# Designing a minibinder against an Aeromicrobium DUF1540 protein

How does a helix grip a surface made mostly of loops? The site considered here, on a DUF1540 domain-containing protein from Aeromicrobium, is rich in glycine and alanine, with exposed backbone and scattered larger side chains. A binder must cover this uneven surface without crowding it or leaving buried polar groups unpaired.

Target sequence: MTVIDLPDVHTCSVEGCSYNSDTACHAGAITVSGSQAACGTFIDIGASGGLSKMVAKVGACHRTDCQHNDNLECGASSIAVGPGTDAADCLTYEPV

Starting binder: RSRREELREFAEEFLRIAPETADEIDIDEAAGSPTAALRVFAKAIAKAAKTKGSLYNEDGTPIEEKWEKVDDIIKRMVRRLNP

Predicted starting complex, target first:
Amino acid sequence: MTVIDLPDVHTCSVEGCSYNSDTACHAGAITVSGSQAACGTFIDIGASGGLSKMVAKVGACHRTDCQHNDNLECGASSIAVGPGTDAADCLTYEPV
Amino acid sequence: RSRREELREFAEEFLRIAPETADEIDIDEAAGSPTAALRVFAKAIAKAAKTKGSLYNEDGTPIEEKWEKVDDIIKRMVRRLNP
Repeated sequence: MTVIDLPDVHTCSVEGCSYNSDTACHAGAITVSGSQAACGTFIDIGASGGLSKMVAKVGACHRTDCQHNDNLECGASSIAVGPGTDAADCLTYEPV
Repeated sequence: RSRREELREFAEEFLRIAPETADEIDIDEAAGSPTAALRVFAKAIAKAAKTKGSLYNEDGTPIEEKWEKVDDIIKRMVRRLNP
């Protein structure tokens, strides 16, 4: 086994995102980027999609100023996504 | 252009970035609806992340520009399919 465990998106309260269902993210993996640590994977097609049997992982995080960031990977145990300055922001973002 | 033809073009673009996901991208399934397309490409991204494949450097760190490109491909795809 060569897969490093990536943190889960524990909850997502952005109900407008098409990957959101019952406060869970069903994208395969998300990215976090932008000035307020936005979810770069947010999408709204007016309908629910994604992998109903999976909770998304954080595939990459571009916020290197985050306390949890380790070489563009998130070292937190899990993250929460919710509305903020952007439509969907990482609420676990913790600038150093 | 047909939905299938457009999906094939987006899939080719995606597979240039993450060729290891080819088995996950079923164009027939993706062509069924915009939500099916989201599901198909989410499965491909999940595989790429789980195996630390083409979206990652050999040391396991993510390749920033590839992650940005796959996000953009999916967003352009759904915008085209669900305008």

All structures and effects on binding described here are computed by a model, not measured. The binder meets the target through helices 3 and 4 and their adjoining loops. Mutations always refer to the binder, and each variant is built on and compared with the working design, the best one so far.

## Helix 4 and its flanking loops

Per the model, W67S/N82Y probably leaves recognition of the target intact. Binder W67 lies against target A29, T31, G59 and A60. Serine keeps only T31 but hydrogen-bonds to target H62, as binder E68 now does too. At the binder's tail, Y82 loses the asparagine's hydrogen bond to the target I45 backbone. New polar contacts may offset the losses, but the working design is unchanged.

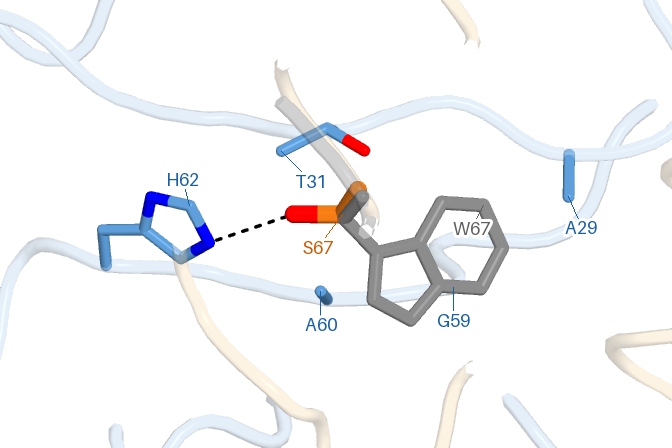
W67S beside target A29, T31, G59, A60 and H62, with the old side chain gray, the new one orange and target residues blue. Here and below, any dashes link polar atoms that lie close in one sampled model; the text goes by what most predictions agree on, which may be fewer bonds.

In simulations, A42Y/P62W/E64L binds far less favorably than the working design and finds no reliable placement. Binder A42, in helix 3, normally faces target A27 and L51, loop residue P62 rests on target A60, L72 and E73, and E64 touches target H62. Either new aromatic ring could crowd its site, though the cause cannot be singled out.

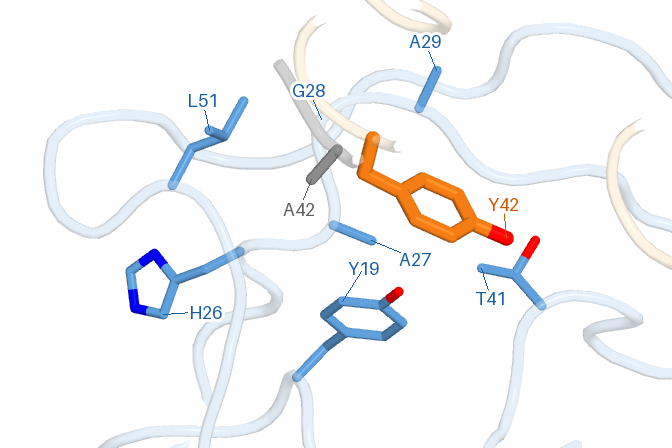
A42Y with target Y19, A27, G28 and L51.

The E64F/N82H variant is expected to bind more strongly than the working design. Where glutamate reaches only target H62, phenylalanine spreads across target T31, S33, A60, C61 and H62. Binder H82 gives up the backbone hydrogen bond and makes no lasting contact in this structure. The ring's broad coverage is therefore the likelier, though unproven, source of the gain. Both mutations enter the working design.

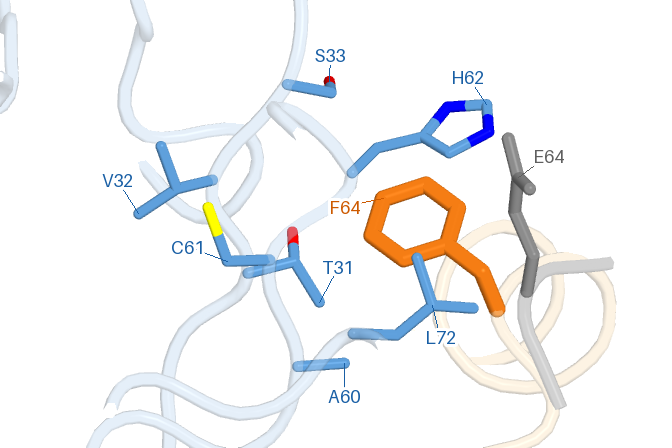
E64F with target T31, S33, A60, C61 and H62.

The model suggests that G60N/P62H/K75H impairs recognition. In the binder loop, N60 gains a hydrogen bond to the target N71 backbone, but H62 abandons proline's contacts with target A60, L72 and E73. In helix 4, H75 keeps lysine's bond to the target G40 backbone and adds one to F42, while losing contact with T41. The added bonds apparently do not repay the lost packing, and the variant is dropped.

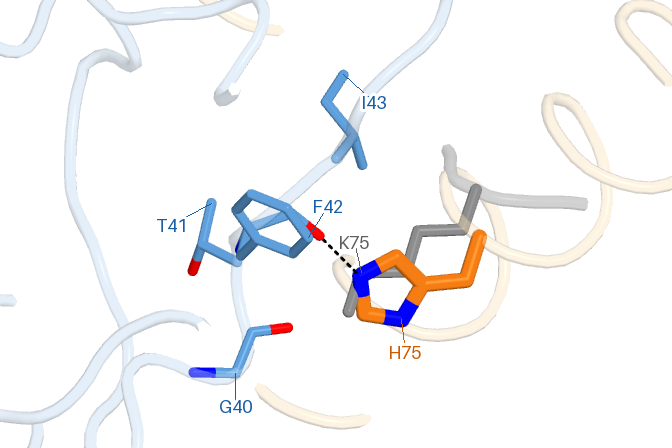
K75H with target G40, T41, F42 and I43.

In the simulated complex, P34M/D71H binds about as favorably as the working design. Binder M34 rests on target I45, which proline only grazes, but binder L38 loses that same contact. H71 keeps aspartate's hydrogen bond to target T41, exchanges the one to T31 for the A29 backbone, and touches I30. Contacts seem to be traded rather than added, and neither mutation is kept.

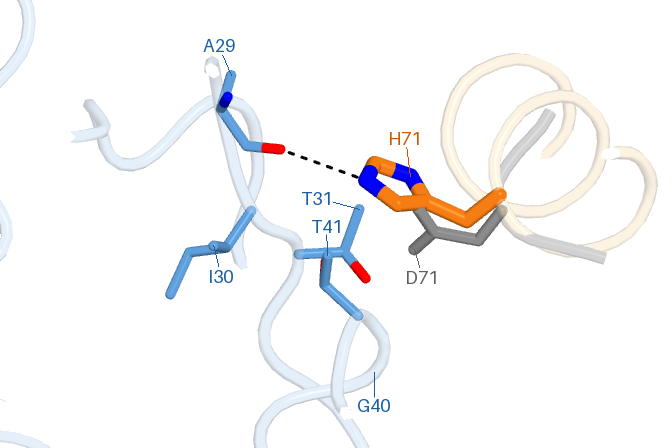
D71H with target A29, I30, T31 and T41.

## The face of helix 3

The R39S/A42L/K43R variant is predicted to bind much more weakly, with no dependable arrangement on the target. In the working design, binder R39 lies over target G50, A42 meets target L51, and K43 brushes that same leucine. Shortening residue 39 may remove useful cover, while leucine at 42 may hold the helix away from the surface. The variant is discarded.

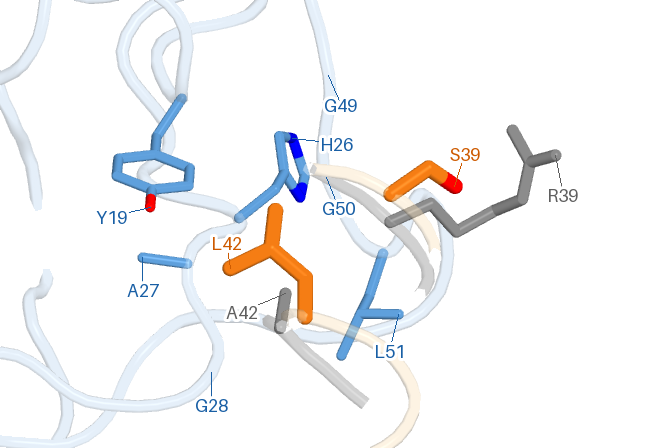
A42L and R39S with target A27, G28, G50 and L51.

According to the model, L38M/A49M/D71R probably enhances recognition. Binder M38 retains leucine's contacts with target Y19, I45 and G49 and adds S18. M49 reaches target L6, A29 and K57, where alanine hardly makes contact. In helix 4, R71 keeps the hydrogen bond to target T31 and lies along G40 and T41, though its bond to T41 is lost. Long, flexible side chains plausibly follow the uneven loops well. All three are carried forward, sharing the credit.

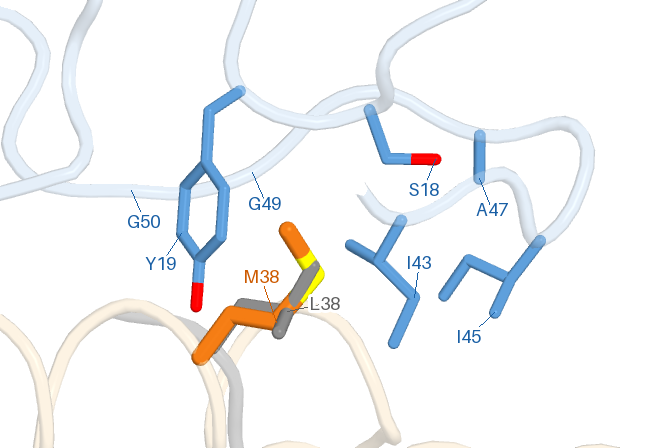
L38M with target S18, Y19, I45 and G49.

Simulations have K43L/K50S/V70L binding more favorably than the working design. Binder L43 meets target L51 as lysine does, but offers it a wholly nonpolar partner. S50 only skims target V3, L70 has no persistent target contact, and binder M49 now reaches V3. These small changes do not clearly explain the gain, which might partly reflect packing within the binder. All three join the working design.

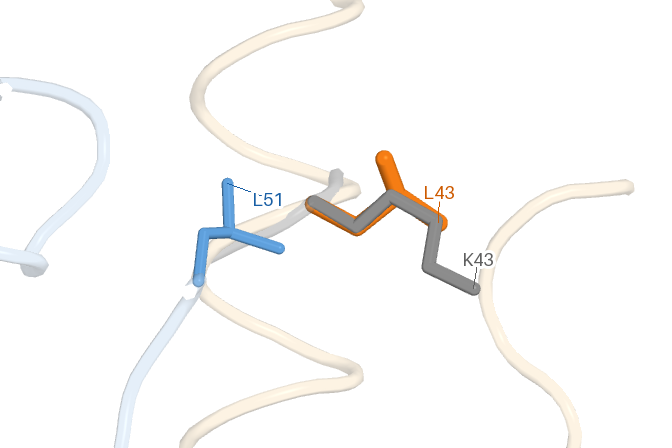
K43L with target L51.

The I45V/A46E/H82E variant will presumably show weaker binding, by the model's estimate. The shorter valine at binder position 45 nearly loses target A29, and E46 places a charge beside the nonpolar target M54. Binder H82 has by now formed a hydrogen bond to the target I45 backbone, which glutamate does not keep. Any of these could contribute, and none is retained.

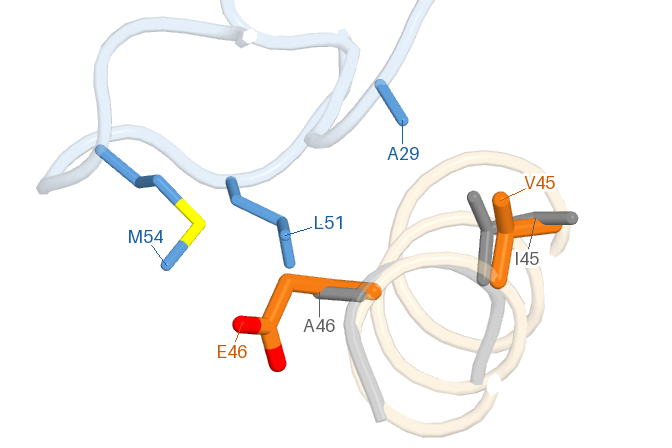
A46E and I45V with target A29, L51 and M54.

## Contacts across both helices

Per the model, P34I/A42D/F64E probably impairs recognition severely. Binder I34 stays at the margin. D42 hydrogen-bonds to target Y19 and the G28 backbone, but binder T35 loses its packing along target A47 to G49. E64 touches target H62 and L72 without the ring's wider coverage. Burying a carboxylate and removing an aromatic surface may both cost more than the new bonds return, so the working design stands.

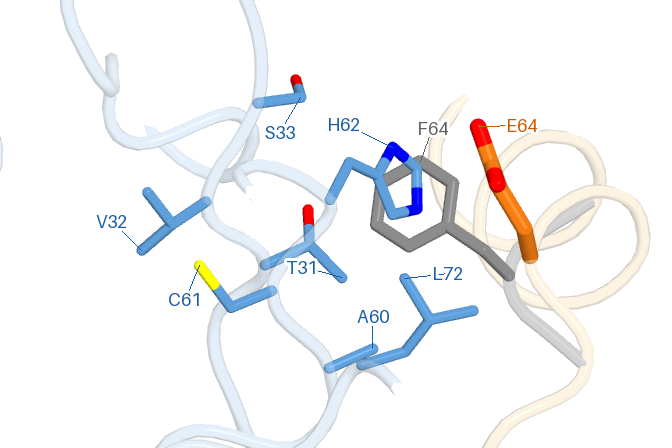
F64E with target T31, S33, A60, C61, H62 and L72.

In simulations, M49K/F64E/R71D binds far less favorably. Binder K49 still reaches target L6 and K57 but loses V3 and A29, and it brings a positive charge near the target lysine. E64 contacts only target H62, while D71 hydrogen-bonds to target T31 and T41 but leaves G40. Again, extra hydrogen bonds appear to be a poor exchange for packing, and the variant is set aside.

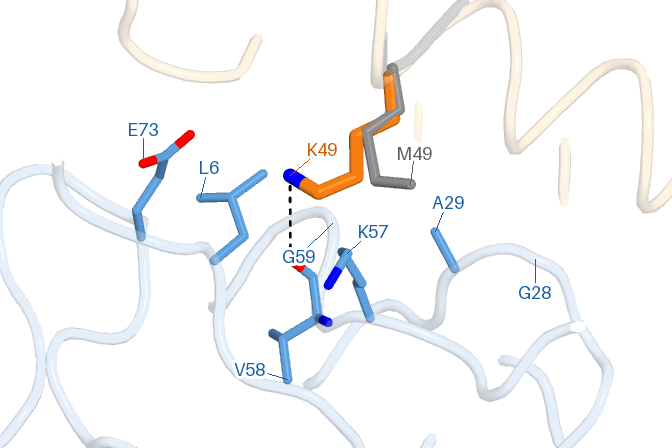
M49K with target L6, A29, K57 and G59.

The T35Y/L43Y/Y56F variant is expected to bind more weakly. Binder T35 fits against target A47, S48 and G49, whereas tyrosine only brushes this loop. Y43 still meets target L51, but binder A42 no longer does. F56 loses tyrosine's already faint contacts, and the salt bridge from binder K52 to target E73 disappears. The larger rings may unseat helix 3, and the mutations are not adopted.

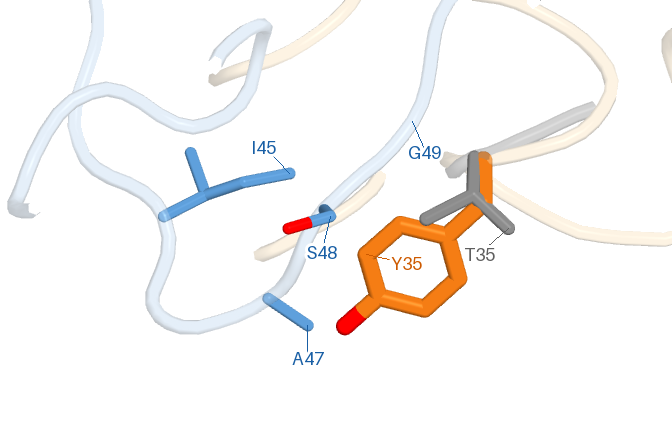
T35Y with target I45, A47, S48 and G49.

The model indicates that T35H/M38I greatly impairs recognition, and it cannot settle on a bound structure. Histidine puts another ring where binder T35 meets the target A47 to G49 loop. Isoleucine branches close to the backbone and may lack the reach of binder M38 toward target S18 and Y19. Both explanations remain tentative, and the working design is unchanged.

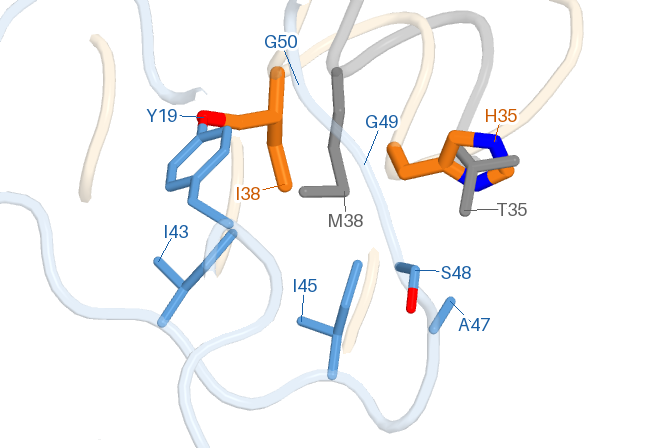
M38I and T35H with target Y19, A47, S48 and G49.

In the modelled complex, A46L/W67S binds much less favorably. Binder L46 adds target G28 and K57 to its contact with M54, but binder T35 loses target A47 and S48, suggesting a shifted helix. S67 retains only a trace of tryptophan's contacts. W67S was tolerated earlier, when it formed a hydrogen bond to target H62 that is absent here. The loss may thus reflect that changed setting, the larger residue 46, or both. Neither mutation is kept.

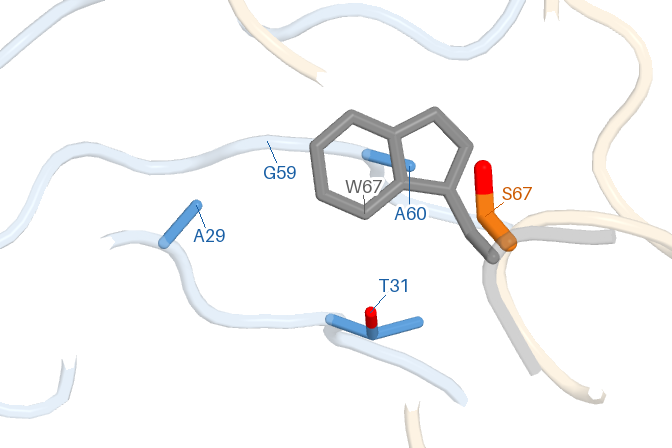
W67S with target A29, T31, G59 and A60.

The S50W/F64Y variant will presumably bind on par with the working design, the model suggests. Binder W50 makes firmer contact with target V3. Y64 preserves the ring's packing on target T31, A60, C61 and H62 and hydrogen-bonds to S33. Either ring seems to suit position 64, but without a net gain the working design stays.

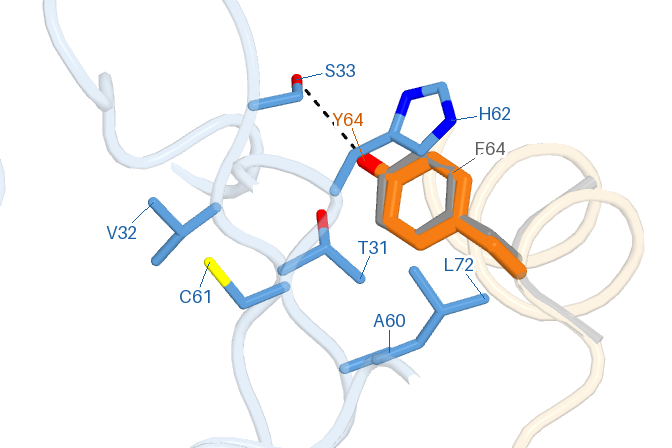
F64Y with target T31, S33, A60, C61 and H62.

Per the model, A42K/Y56K/R71K probably impairs recognition sharply, leaving no credible complex. Lysine puts length and charge where binder A42 faces target A27 and L51. It also replaces the lightly engaged loop residue Y56 and the arginine that hydrogen-bonds to target T31. Crowding at 42 would fit the earlier variants, although that position is never changed alone. The variant is rejected.

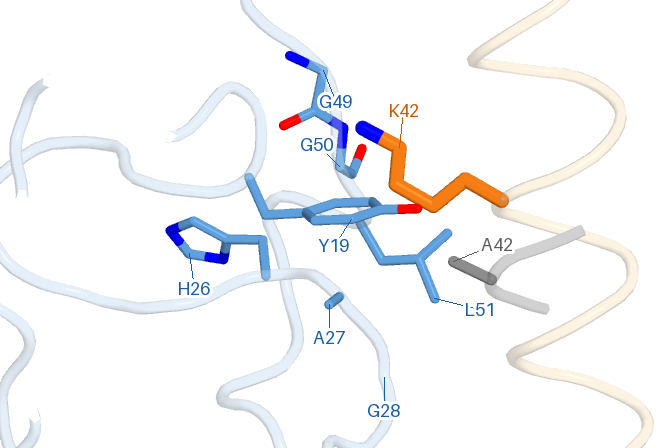
A42K with target Y19, A27, G28 and L51.

In simulations, W67F/R71A binds far less favorably than the working design. Binder F67 keeps target G59 and A60 but loses A29 and T31. A71 forfeits the hydrogen bond to target T31 and scarcely reaches G40. Weakening neighboring contacts on the same threonine plausibly loosens helix 4, and neither mutation is carried forward.

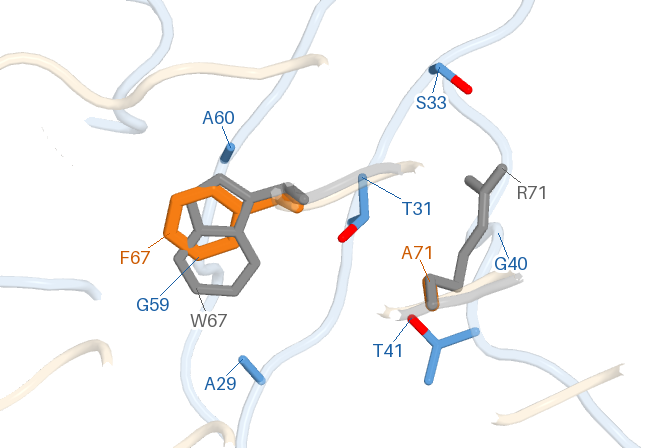
W67F and R71A with target A29, T31, G40, T41, G59 and A60.

## The assembled interface

The best design overall carries L38M/K43L/A49M/K50S/E64F/V70L/D71R/N82H. Its interface is modelled with confidence, and it is predicted to bind far better than the starting binder.

Final binder: RSRREELREFAEEFLRIAPETADEIDIDEAAGSPTAAMRVFALAIAKAMSTKGSLYNEDGTPIFEKWEKLRDIIKRMVRRLHP

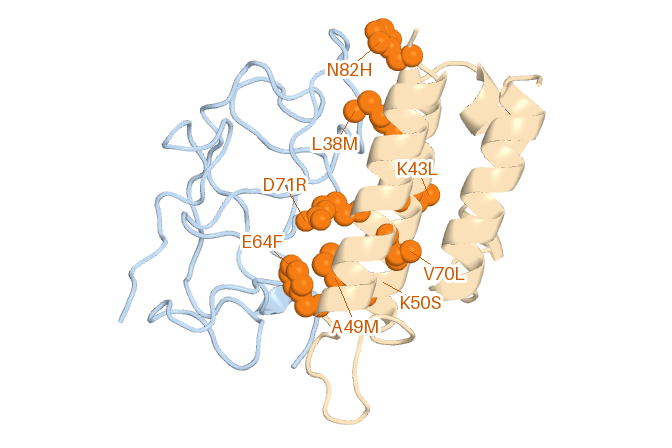
The final complex, with the target pale blue, the binder pale orange and side chains that differ from the start as orange spheres.

The predictions favor close packing over these loops, though mutations made together leave individual contributions uncertain. On binder helix 3, they favor compact residues where the target comes near: T35 against target A47 to G49, and A42 and A46 by target L51 and M54. Larger nonpolar residues fill out this face, with M38 reaching target Y19, L43 meeting target L51, I45 on target A29, and M49 extending to target V3 and L6.

On binder helix 4, the predictions favor phenylalanine or tyrosine at 64, over target T31, A60 and H62, with W67 and R71 also converging on target T31. Binder V78 covers target I43 and I45, while K75 and H82 hydrogen-bond to target backbone. In the loop between the helices, P62 supplies packing and K52 pairs with target E73.

The predictions argue against bulk or charge at binder positions 42 and 46, rings at 35, charge at 49, glutamate at 64, and trimming 67 and 71 together. They also caution against giving up broad packing for an extra hydrogen bond.